The target is a bacterial ester cyclase.

Target sequence: MSVEEASKAVVRNYVEAFNRGDLAALKALLAEDAEIQGVLGQGLFDRIEPVWRQLIEGYGMQLSIQELIAEGNVVAARYLETGTFRKPAFGQQPTGRSYELVAIEWFEIENGKIKRRWGVRDSASQARQLGLLTS

Starting minibinder sequence: LVDTEKFFADDSDSTILRGMAYMFQLLQSANNAKTEEEYEEYMDALYYFSDKFDEFVERRRKQ

The predicted pose of the binder on its target:
Amino acid sequence: MSVEEASKAVVRNYVEAFNRGDLAALKALLAEDAEIQGVLGQGLFDRIEPVWRQLIEGYGMQLSIQELIAEGNVVAARYLETGTFRKPAFGQQPTGRSYELVAIEWFEIENGKIKRRWGVRDSASQARQLGLLTS
Amino acid sequence: LVDTEKFFADDSDSTILRGMAYMFQLLQSANNAKTEEEYEEYMDALYYFSDKFDEFVERRRKQ
């Protein structure tokens, strides 16, 4: 298996773990010293888990890989992200509305784990679609 | 805005990576937009480019 194929497999596992709501699997995919969106250090998962839990449990987040490309240990992914706001999340009561947005993430993979990840999501569109913002 | 015909004339793997980077930049710009009109312009550009990007990737996969 090439480095590129192995690196893409890690990202596919990450996506699959999100889609089944498996926070333990997500934790296992992170290097101990991983950097997520500029956040470093031990205890990283404890800091990001509440965000991921609310996306999964509150919004029912699902990721569909639209494109996945690797060069060496660097992977870029473009997703169609969907969900429906059915349980309280991020300090708000559910609206029952659904959303669909583009997300793009870059990963650095080391020793079969995510060492670094940066991403961008269309969060303004998500808020409007879910009915989170009031004028 | 990029000229998609010129962008995708380069039929190589580097074009896929460059296209992903450009879509990332467009989405980041939309998130940093100061007006709804500016946001919509970036998102329109992103959707248009991504349609052309998907066509390019599809053509390469069928070759």

All structures and binding effects described here are computed predictions, not measurements.

Problem: The starting binder is the first reference, the design to beat. A candidate swaps L to V at positions 17 and 27. What is the predicted effect on binding?

Solution: Decline, and a large one. In the reference, binder L17 rests on target W106, and binder L27 on target V102, V120, R121 and D122. The candidate cannot be placed reliably. Valine is shorter and less suited to helices, so either swap could be responsible.

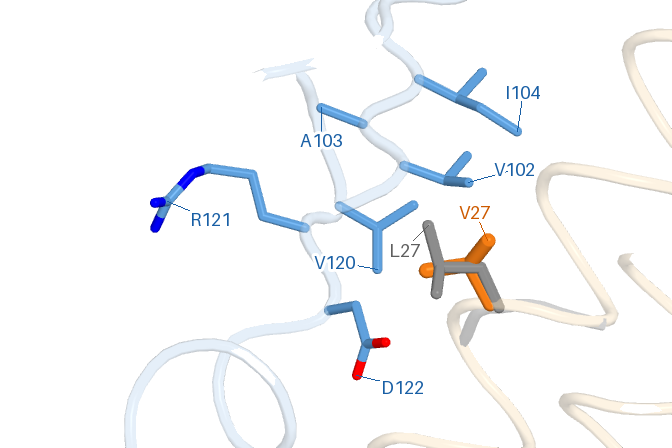
L to V at position 27, overlaid on the reference pose near target V102 and V120, with the old side chain gray, the new one orange and target residues blue. These views use one predicted model apiece and draw its polar contacts as dashes; the text follows the consensus of the predictions, so the two can differ.

Problem: A candidate swaps M to E at position 20, Q to V at position 28 and F to Y at position 53. Is it predicted to bind less well than the reference?

Solution: Yes, far less well, with no dependable pose. Binder M20 lies against target E67, A76, A77 and R78, while binder F53 meets target E67 and binder Q28 grazes target V120. Glutamate may bury a charge beside the acidic E67, though its effect is not isolated.

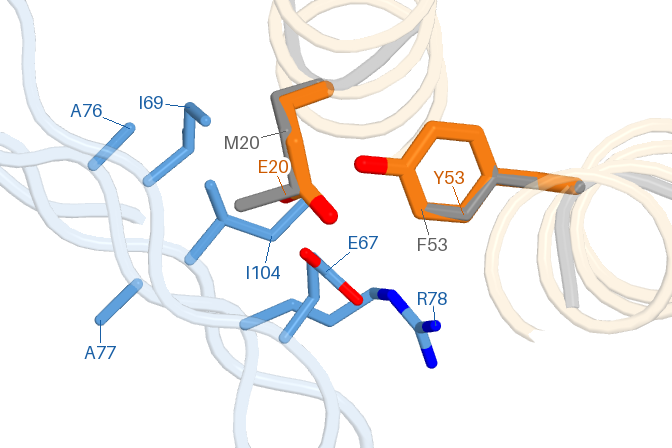
M to E at position 20 and F to Y at position 53, overlaid on the reference pose near target E67 and R78.

Problem: Would swapping M to Y at position 20 and L to W at position 27 be expected to mature affinity?

Solution: No, predicted affinity erodes sharply. Both original side chains fit against the target's strands, around A76 and V120 respectively. Bulky rings may crowd these sites, but the candidate's placement is too uncertain to tell.

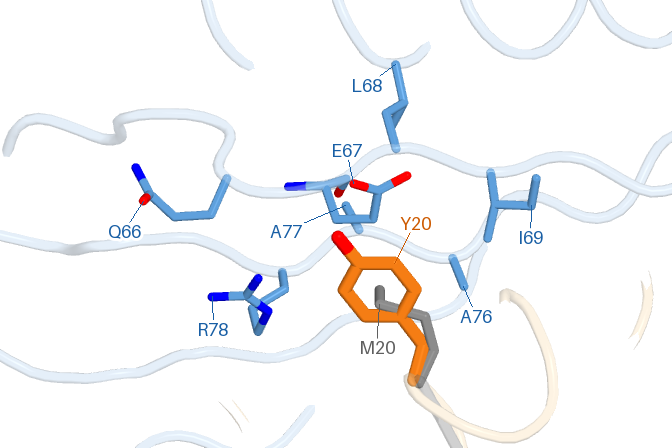
M to Y at position 20, overlaid on the reference pose near target E67, A76 and R78.

Problem: Sum up the predicted binding effect of swapping Q to N at position 28, N to R at position 31 and R to K at position 61.

Solution: Decline. Binder Q28 and R61 have little or no steady contact in the reference, whereas binder N31 hydrogen-bonds to the backbone of target R121. Losing that bond is a plausible cause, although no trustworthy pose emerges.

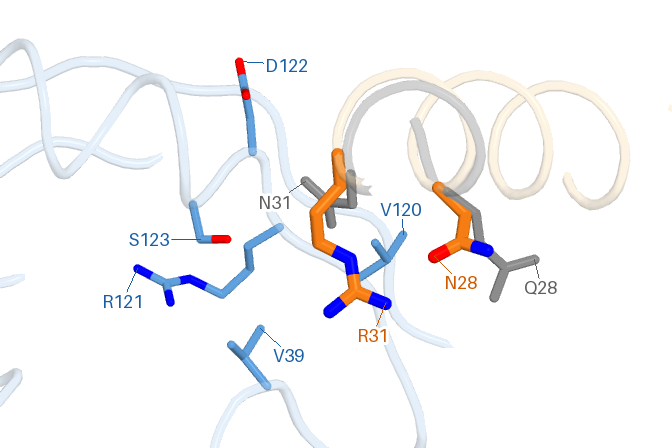
N to R at position 31 and Q to N at position 28, near target V120 and R121.

Problem: Does swapping Q to M at position 28 and L to P at position 46 weaken modelled binding?

Solution: Yes, it does. Binder Q28 and L46 only brush target V120 and V102 respectively, and the new pose is unresolved, so contacts explain little. Proline lacks a backbone amide hydrogen and may disrupt the binder's third helix.

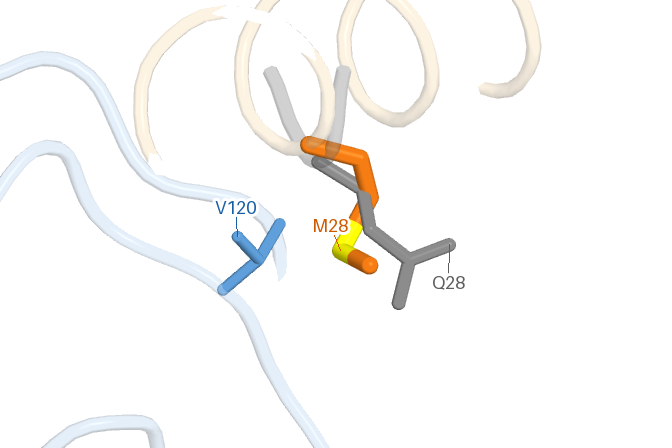
Q to M at position 28, beside target V120.

Problem: Would swapping M to E at position 20 and L to V at position 27 raise predicted affinity?

Solution: No, it falls steeply, and again no reliable pose results. The candidate probably compromises two packing sites, adding charge near target E67 and shortening the side chain that reaches target V102 and V120.

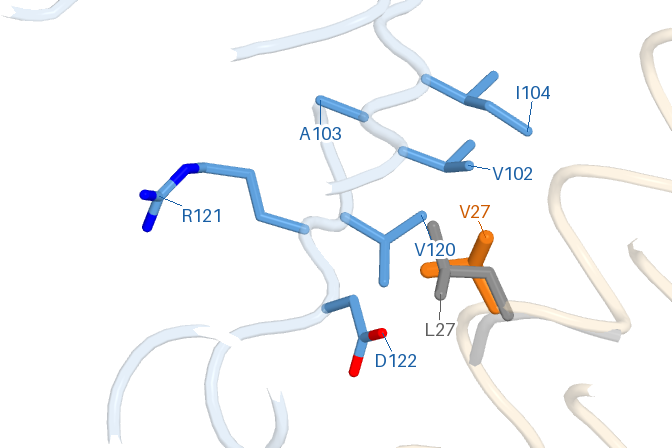
L to V at position 27, overlaid on the reference pose near target V102, V120 and D122.

Problem: What is the computed binding effect of swapping K to E at position 6 and L to F at position 17?

Solution: None, or nearly so, and the reference stays. Binder position 6 makes no steady contact either way. Binder F17 keeps target W106 and adds I69, A70 and E71. The site seems to accommodate a ring, but broader contact brings no evident gain.

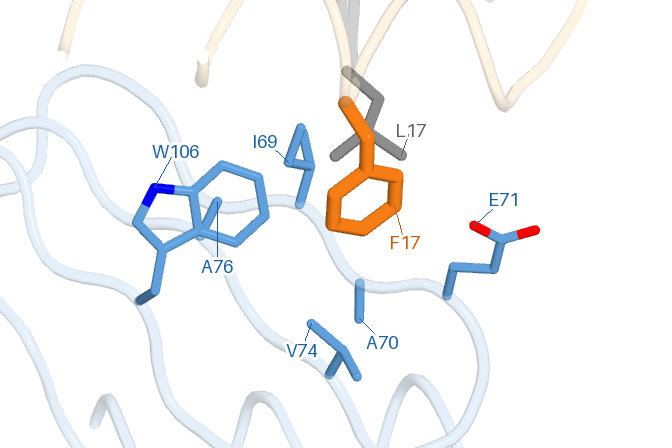
L to F at position 17, near target I69, A70, E71 and W106.

Problem: A candidate swaps D to N at position 13 and S to M at position 50. Is it predicted to bind less well than the reference?

Solution: No, far better, and it becomes the reference. Binder S50 has no steady contact, but M50 reaches target R78 and V102, and binder Y47 now meets V102 too. The long nonpolar side chain plausibly fills a gap. Binder position 13 makes no lasting contact before or after, though removing its charge may contribute.

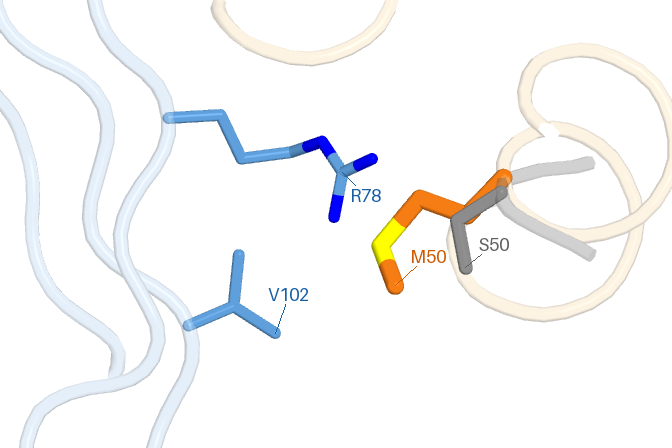
S to M at position 50, near target R78 and V102.

Problem: Would swapping M to Y at position 20 and N to E at position 31 count as affinity maturation in the predictions?

Solution: No, modelled affinity drops greatly, leaving no credible pose. Tyrosine may fit poorly near target A76, and glutamate cannot donate a side-chain hydrogen bond to the backbone of target R121 as asparagine can.

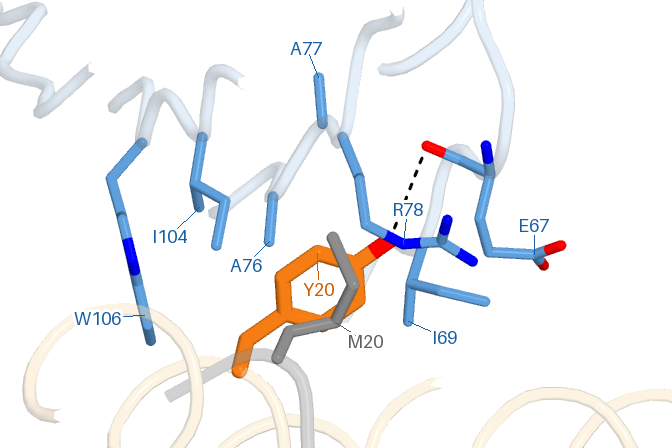
M to Y at position 20, near target A76, A77 and R78.

Problem: Briefly describe the predicted binding consequence of swapping M to Y at position 20 and D to E at position 54.

Solution: A large decline. Binder Y20 touches target E67, I69 and A76, but not A77 or R78. Binder L17 and F24 lose target W106, and binder V57 loses target E67, suggesting that the ring shifts the interface, despite new contacts with target I104 and S123. Binder E54 keeps the salt bridge to target R78 but lies near the like-charged E67, another possible cost.

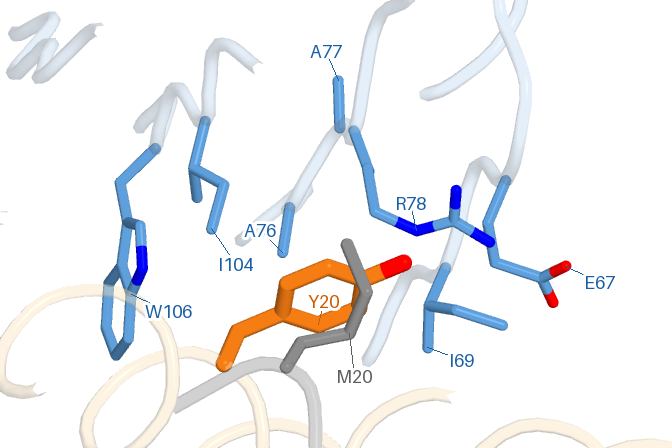
M to Y at position 20, near target E67, I69, A76 and W106.

Problem: Is a candidate swapping L to A at position 27 and M to A at position 43 expected to bind less well?

Solution: Yes, much less well, and its placement is uncertain. Binder L27 and M43 both lean on target D122, with L27 also covering target V102, V120 and R121. Alanine's methyl group is probably too small to replace that packing.

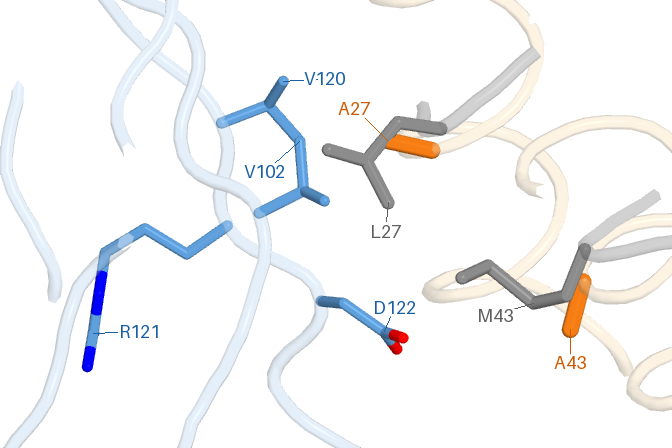
L to A at position 27 and M to A at position 43, near target V102, V120 and D122.

Problem: Would swapping F to R at position 24 and L to M at position 27 mature computed affinity?

Solution: No, it erodes. Binder M27 retains leucine's partners, and binder Q28 gains contact with target V120. Binder R24 keeps target I104, W106 and V120 but loses W118 and G119. A charge on this largely nonpolar patch seems the likelier cause.

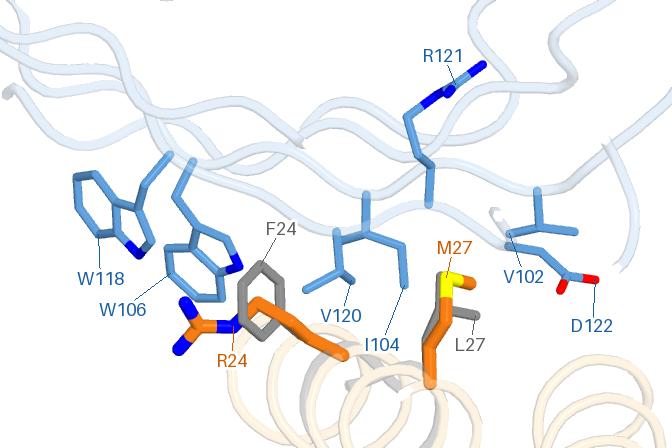
F to R at position 24 and L to M at position 27, near target W106, W118 and V120.

Problem: Give a verdict on the predicted binding effect of swapping I to A at position 16, L to R at position 17 and E to D at position 36.

Solution: Improvement, and all three swaps enter the reference. Binder R17 gives up target I69, keeps E71 and W106, and forms a salt bridge with E71, which may explain the gain. Binder A16 still touches target I69, which binder M20 now reaches too. Binder position 36 has no steady contact in either form.

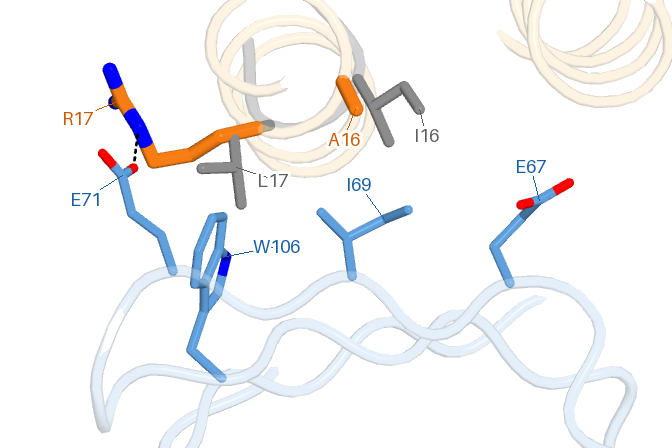
L to R at position 17 and I to A at position 16, near target I69, E71 and W106.

Problem: A candidate swaps M to V at position 20, A to K at position 21 and Y to I at position 39. Is its modelled binding weaker than the reference's?

Solution: Yes, far weaker. Of methionine's broad footprint, binder V20 retains only target A76. Binder I39 loses tyrosine's hydrogen bonds to target D122 and R128, along with its packing. Both losses probably matter, while binder K21 touches target W106 just as alanine does.

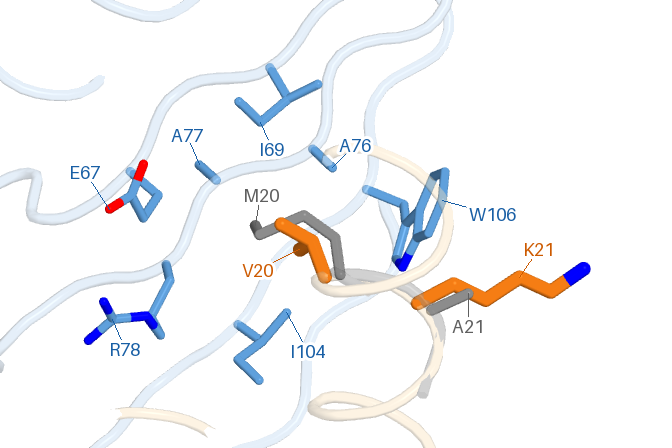
M to V at position 20 and A to K at position 21, near target A76 and W106.

Problem: Would swapping F to L at position 24 and E to Q at position 41 be expected to improve affinity?

Solution: No, predicted affinity declines. Binder L24 keeps target I104, W106 and V120 but misses W118 and G119, and binder M20 loses target W106. Binder position 41 makes no steady contact either way. Leucine loses the same partners as arginine at position 24, suggesting that the ring's shape matters beyond being nonpolar.

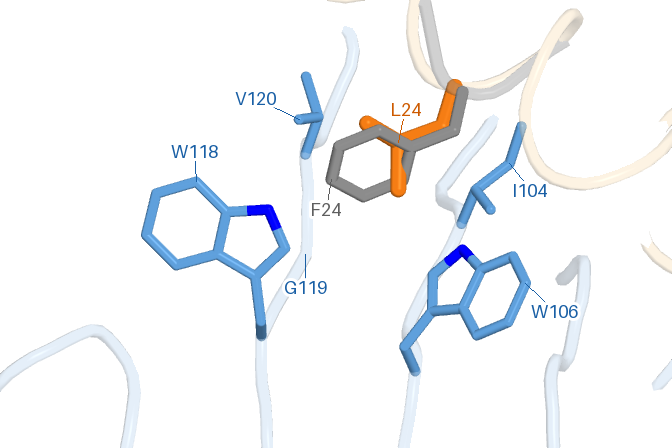
F to L at position 24, near target W106, W118 and G119.

Problem: What is the predicted binding effect of swapping R to L at position 17 and V to M at position 57?

Solution: Improvement, and both swaps are kept. Binder L17 trades the salt bridge for renewed contact with target I69, while binder M57 keeps target E67 and also reaches I69. Binder N13 gains a hydrogen bond to the backbone of target A70, and binder R61 a salt bridge with target E67. These gains may outweigh the lost charge pair, which is evidently dispensable.

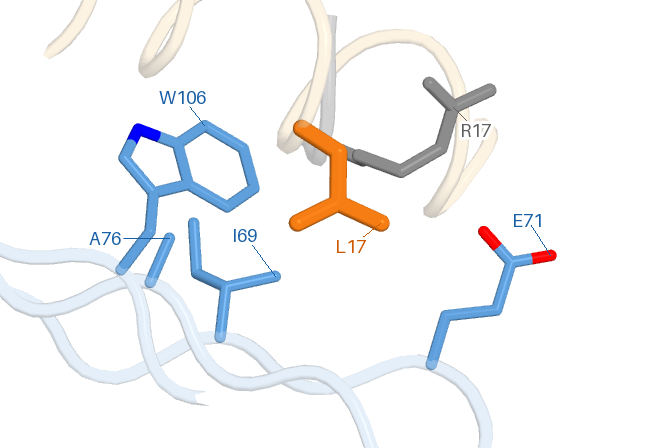
R to L at position 17, near target I69, E71 and W106.

This candidate is the best overall, predicted to bind far better than the start.

Final sequence: LVDTEKFFADDSNSTALRGMAYMFQLLQSANNAKTDEEYEEYMDALYYFMDKFDEFMERRRKQ

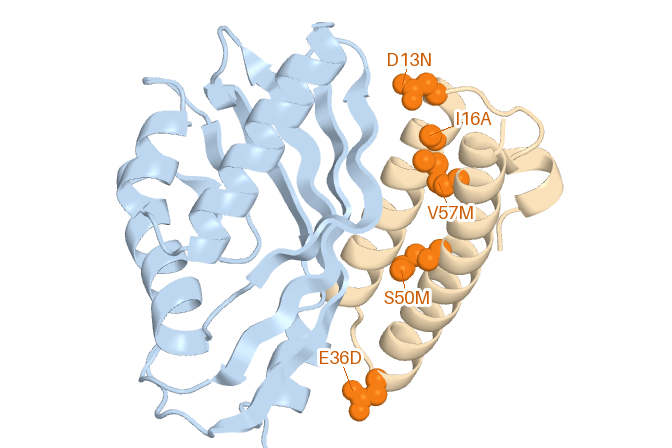
The final complex, with the target pale blue, the binder pale orange and side chains that differ from the start as orange spheres.

The predictions favor a binder whose second helix lays well-fitted nonpolar side chains across the target's strands: flexible M20 around target A76 and R78, aromatic F24 against target I104, W106 and W118, and medium-sized L27 against target V102 and V120. Long side chains on the third helix appear to extend this core, with binder M50 reaching target R78 and V102, and binder M57 reaching target E67 and I69.

The favored designs also keep polar links from binder N31 to the backbone of target R121, binder Y39 to target D122, and binder D54 to target R78. The best adds links from binder N13 and R61. Binder position 17 seems permissive, accepting leucine, phenylalanine or arginine.

Because the swaps come in groups, individual blame remains an inference. Still, the predictions argue against acidic, aromatic or short residues at binder position 20, losing the ring at 24, shrinking or greatly enlarging 27, replacing the hydrogen-bonding residues at 31 and 39, and putting proline within the third helix.